Side-chain choices for a minibinder against ribose 5-phosphate isomerase B

Covering a polar protein surface means displacing water, and the new contacts must repay that cost. This site on bacterial ribose 5-phosphate isomerase B poses that problem across loops, helices and strands, with nonpolar side chains scattered among the polar ones. All structures and binding effects described here come from prediction rather than measurement.

Target sequence: MIFIASDHAGLNIKRVATKYCKEHNIEFKDLGVHVSDSVDYPDMAETLCQEMLKDIDNSIGILICGSGIGMSIAANRHRAIRAALCFDPYTAAVARKHNNANVLCLGERVIGVGVAEAVIEVFLNEAFEGDRHTIRVEKLTNIKD

Starting 94-residue minibinder: QPPSLSAIVKANIALQNFSSARSRRAQYEKYKAAGGFRAYAKLLAKRLKGFTRSNFRILERRLRRASRSKKFSRDERRFFRAALRKVKRLRRAR

This is the structural model for those sequences.
């Protein structure tokens, strides 16, 4: 399942993401925000992460806010979540291939909608390579306070 | 002919089920819950239906390494070897 969420600052890129999924027959769930609501980005990130945690191995998330930074910080509070703030097709590809990122974070005030579509396409179409990257991701997952 | 974007995304999500020690253990638990390898193998075949040659290469490598890893019990490693044989058979049938 692809889960998609934003705060009010991320509504245009959220529409880019949902349109991309619809046009390519990719199953997704838009978790909000809806245009009439008022939410804080940590609450939206938590809503998306909790949906993913129900079936983490079959879940991908997309989180959008003004900069994407807050969404990344919030989502990465979960040990099973690897949220990557991406800016271009290169960072999206590496996030998937090397870091096994399962959440894409985007900043609507940072990238244009055309770049956002390219980033979303790359993130959804790339797979984790494994090999030497597996042990590094395991070390990341096992970091203790 | 290149696979559809929907098929590519589904294959990439399916690979997540084998991307970590925890997800591979979860597949072993699904095998036990299915009541035997024959039942599990049918579920696996359905999940892999959209796999490209590259997707199969990645999965076979992960299963081979898991089947040799001391992180897993003897029964888990035996399951990964059986799953690897099935995945190879599915790849060859294409």

Each candidate is made from the baseline, the best design so far, and compared with it.

What does I13K do in binder helix 1, where isoleucine rests against target N58 and I60? Predicted affinity is lower, and the baseline stands. The lysine cannot be placed with confidence, but putting a charge in a packed position is a plausible cost.

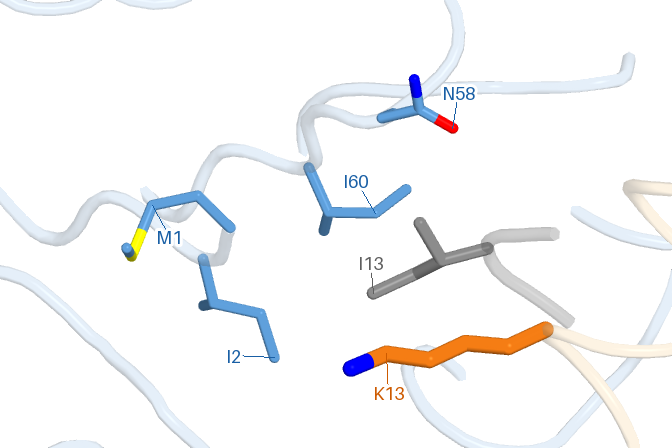
I13K near target M1, I2, N58 and I60, with the old side chain gray, the new one orange and target residues blue. These views use one predicted model apiece and draw its polar contacts as dashes; the description keeps to bonds found in a majority of the models.

How does L5Y fare, given that this helix 1 leucine lies against target H24? The candidate ranks worse and is set aside. No reliable arrangement emerges for the tyrosine, so a poor fit of its rigid ring is only a possibility.

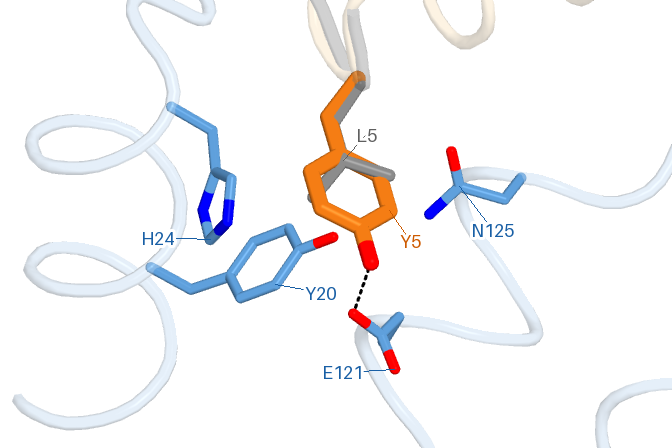
L5Y beside target Y20, H24, E121 and N125.

What if the same leucine beside target H24 undergoes L5R? This comes out ahead in the prediction and becomes the baseline. Arginine keeps the H24 contact and adds a salt bridge to target E121. Its flexible stem probably stands in for leucine, while its tip supplies a charge that leucine and tyrosine lack.

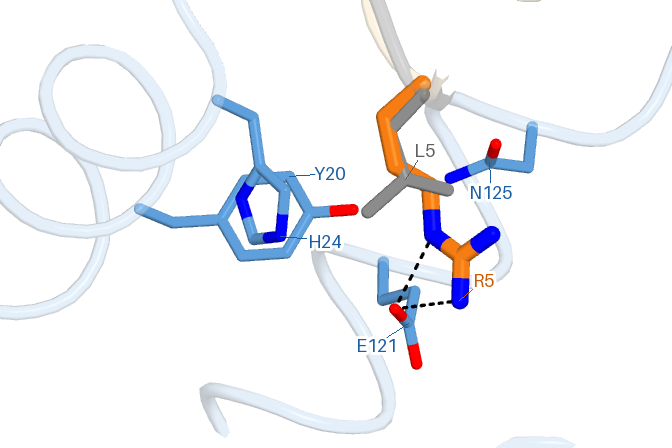
L5R beside target Y20, H24, E121 and N125.

How does I13N affect the position that meets target N58 and I60? Predicted affinity is far lower, so isoleucine stays. The asparagine's placement is uncertain. Since a neutral amide and a charged lysine both fall behind, the position probably needs nonpolar character.

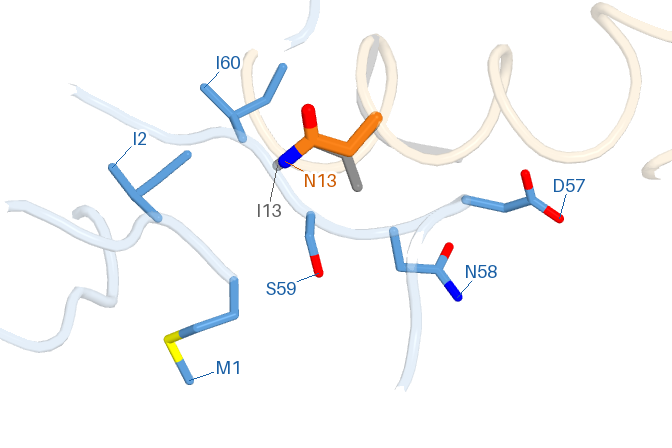
I13N among target M1, I2 and D57 through I60.

What follows from R62E in helix 4, where arginine hydrogen-bonds to the backbone of target F128? The charge reversal is computed to be favorable and is carried forward. Glutamate lies against target G130 and hydrogen-bonds to T134 and the D131 backbone, suggesting that this spot suits a hydrogen-bond acceptor. Elsewhere, binder I58 gains contact with target E129, while binder N17 loses a bond to the target D57 backbone.

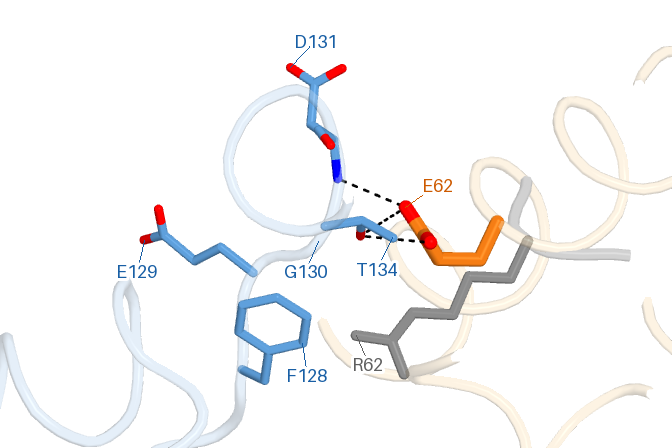
R62E alongside target F128 through D131 and T134.

Does S54K matter, when this helix 4 serine has no lasting contact with the target? Predicted affinity is higher, and the substitution joins the baseline. Lysine forms a salt bridge with target E126, probably because it has both the reach and the charge that serine lacks.

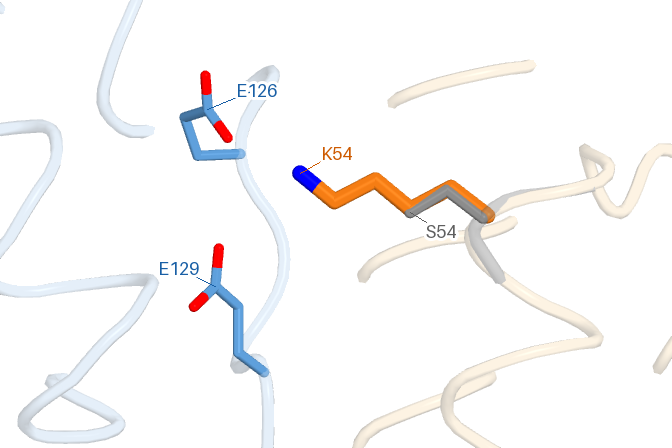
S54K with target E126 and E129.

What is the effect of R24L in helix 2, where arginine forms a salt bridge with target E138? The candidate ranks better and becomes the baseline. Leucine makes no persistent target contact, and binder R5 loses a hydrogen bond to target H24. These contacts do not explain the gain.

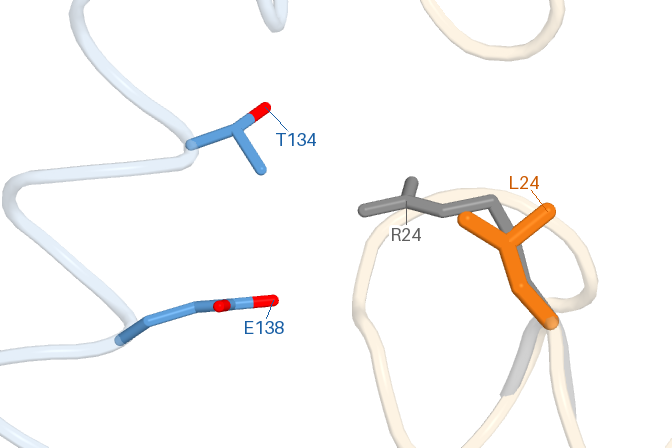
R24L with target T134 and E138.

How does L15D fare in helix 1, where leucine only grazes target A127 and F128? It is predicted to be damaging and is dropped. Aspartate brushes those residues and target R96. Some contacts form elsewhere, but binder I13 loses its packing against target I60, and binder R65 its salt bridge to target D131. The new charge may unsettle the interface without finding a firm partner.

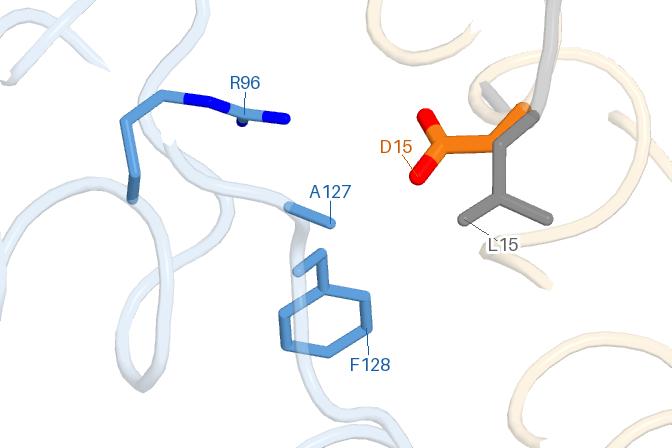
L15D near target R96, A127 and F128.

What comes of R61K in helix 4, where the baseline arginine lightly touches target E129? The ranking is about the same, and arginine is retained. Lysine skims target D131, while binder R65 trades its D131 contacts for packing against target T134. Neither residue at position 61 seems to contribute much here.

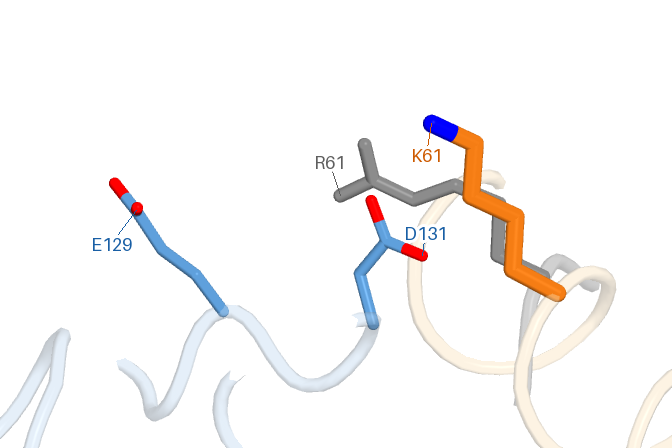
R61K with target E129 and D131.

What happens with N12E in helix 1, where asparagine hydrogen-bonds to the backbone of target N125 and E126 and rests on A127? The candidate comes out far behind in the prediction and is discarded. Glutamate touches E126 and A127 without those bonds, and binder I13 loses contact with target I2. The likely reason is that an amide can donate hydrogen bonds to backbone carbonyls, whereas a carboxylate cannot.

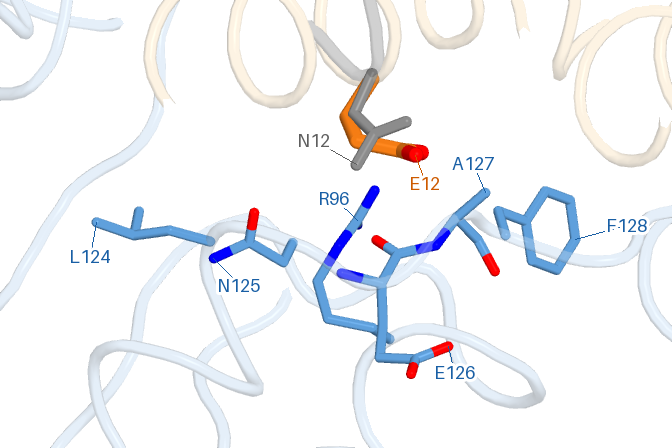
N12E near target R96 and L124 through F128.

How do A26K and N55H fare together, when the helix 2 alanine has no stable target contact and the helix 4 asparagine just reaches target A127? The pair is predicted to be advantageous, and both are kept. Lysine grazes target D57, and histidine grazes A127. Binder N12 gains a bond to the target L124 backbone and binder Q16 settles against D57, while binder I13 loses contact with target I2. Charge attraction to D57 may help, but neither substitution can be credited alone.

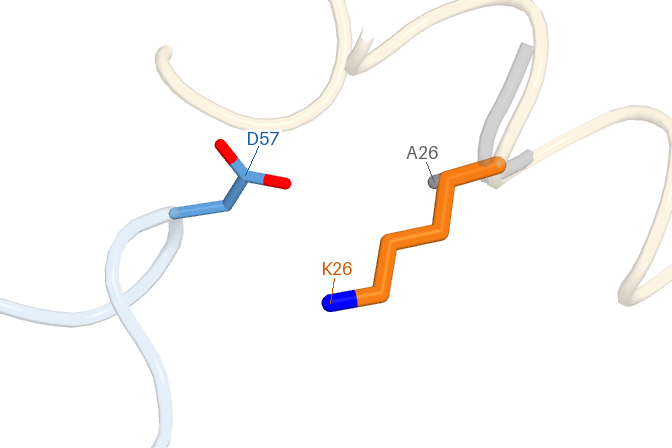
A26K with target D57.

What about S6L with N17Y in helix 1, where serine hydrogen-bonds to the target N25 backbone, and asparagine to target N58 and the D57 backbone? Predicted affinity is essentially unchanged, and neither is adopted. Leucine lies against target N25 and I26, while tyrosine contacts D57 and N58 and keeps a bond to N58. Binder S23 gains a bond to D57, but binder R22 and R47 lose their links to D57 and N58, respectively. Gains and losses may cancel.

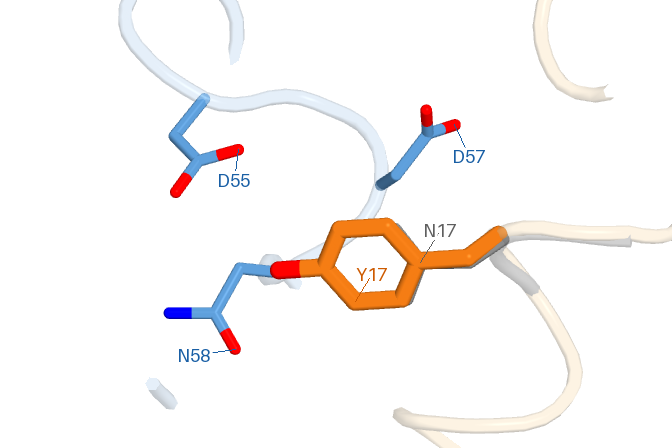
N17Y near target D55, D57 and N58.

What does I58V do in helix 4, where isoleucine leans on target E129? The candidate ranks about level, leaving the baseline in place. Valine touches both target F128 and E129, so the smaller branched side chain appears sufficient.

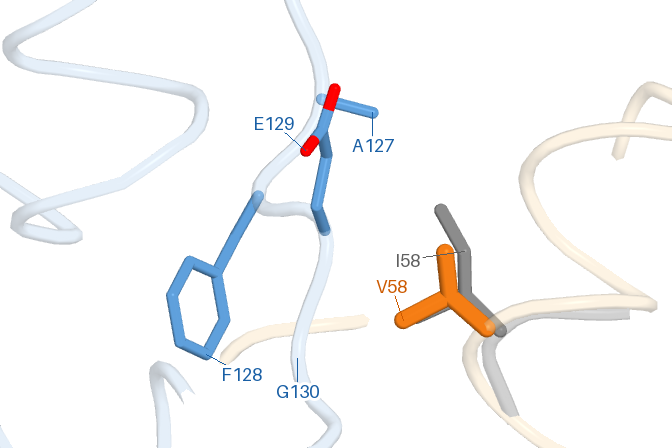
I58V alongside target A127 through G130.

How does R22H affect helix 2, where arginine makes a salt bridge to target D57? It is predicted to be tolerated, with no clear gain, and is not kept. Histidine has no sustained target contact, but binder S23 picks up a hydrogen bond to D57, which may compensate.

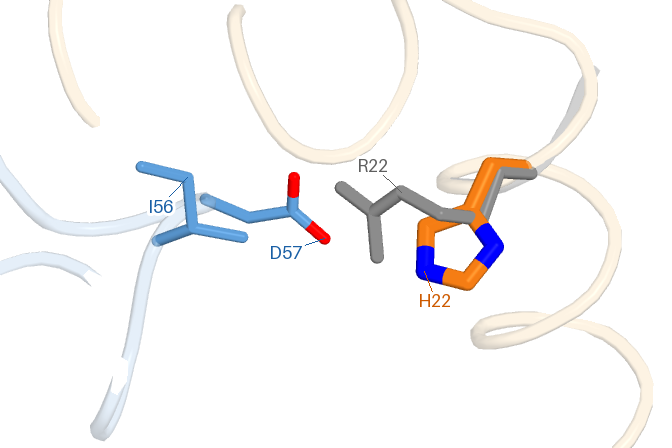
R22H with target I56 and D57.

What results from S6N, which replaces the serine bonded to the target N25 backbone? It is computed to be about neutral, so serine remains. Asparagine rests against N25 without that bond, and binder R65 gains a bond to the target D131 backbone. The serine's bond seems replaceable.

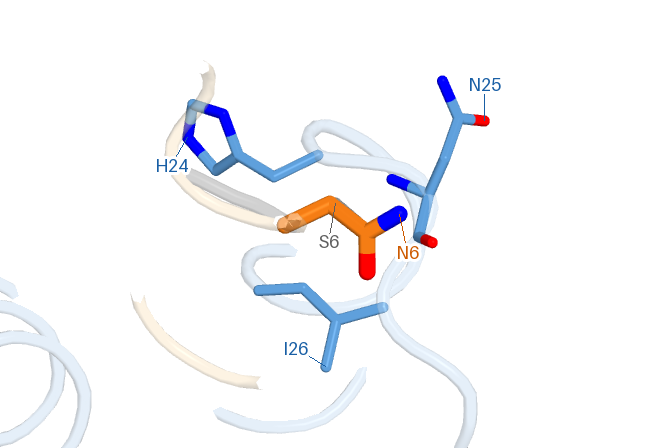
S6N beside target H24, N25 and I26.

Where does I13M rank, replacing the isoleucine against target N58 and I60? It comes out roughly even in the prediction and is not adopted. Methionine keeps those contacts and also reaches target M1 and I2. Binder Q16, however, gives up target D57 and S59 for a hydrogen bond to target N100. Staying nonpolar probably spares methionine the penalty of lysine and asparagine, while the Q16 shift may offset its extra packing.

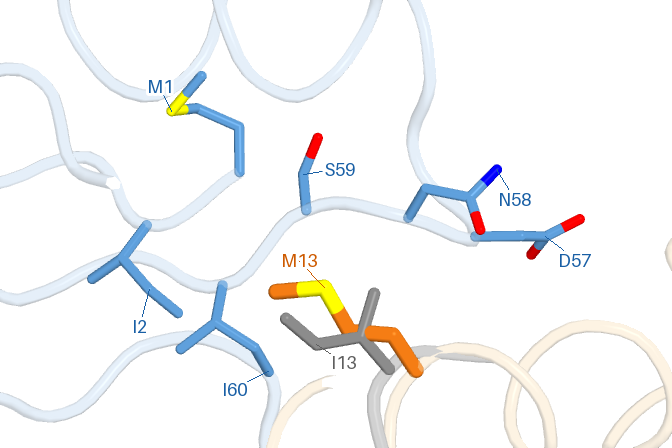
I13M among target M1, I2 and D57 through I60.

How does S6Q compare with the serine and its bond to the target N25 backbone? Predicted affinity is about the same, and the baseline holds. Glutamine preserves the bond and also lies against N25, suggesting again that this position accepts varied side chains.

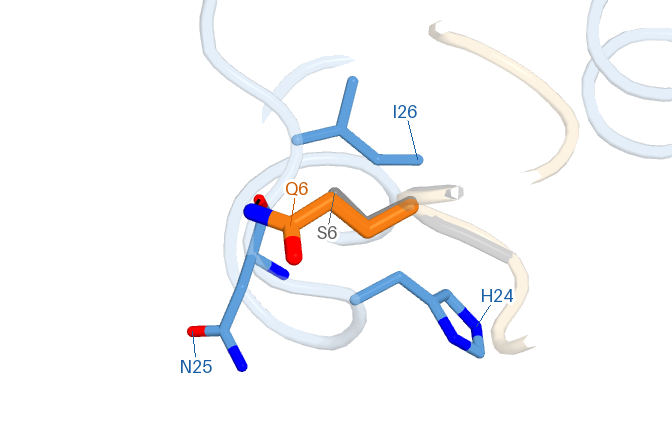
S6Q beside target H24, N25 and I26.

The best design overall carries L5R, R24L, A26K, S54K, N55H and R62E. It ranks far better than the start, and its interface is predicted with confidence.

Final sequence: QPPSRSAIVKANIALQNFSSARSLRKQYEKYKAAGGFRAYAKLLAKRLKGFTRKHFRILERELRRASRSKKFSRDERRFFRAALRKVKRLRRAR

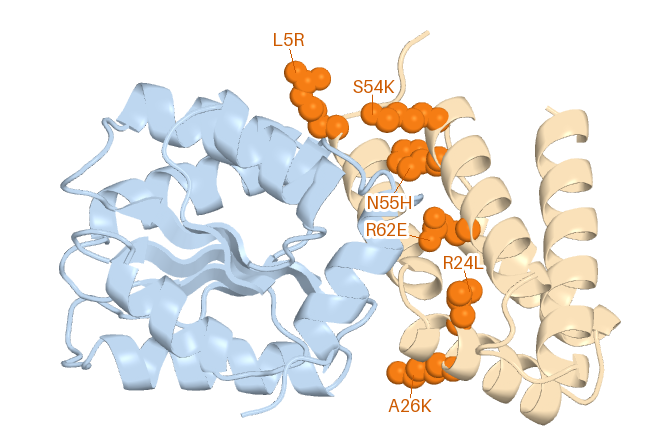
The final complex, with the target pale blue, the binder pale orange and side chains that differ from the start as orange spheres.

The predictions favor a binder anchored through helix 1, with an amide at position 12 to bond with the backbone of target L124 through E126, and a nonpolar isoleucine or methionine at position 13 against target N58 and I60. Binder I8, V9 and Q16 add to this modelled interface, though they are not varied.

Around that core, the predictions favor long positive side chains at binder positions 5 and 54, paired with target E121 and E126, and glutamate at 62 to bond with target T134 and the D131 backbone. They also prefer leucine at 24, despite a lost salt bridge, and K26 with H55 as a pair. Binder positions 6, 22, 58 and 61 accept the alternatives tried. The choices computed to be unfavorable are tyrosine at 5, lysine at 13, aspartate at 15 and, above all, glutamate at 12 or asparagine at 13.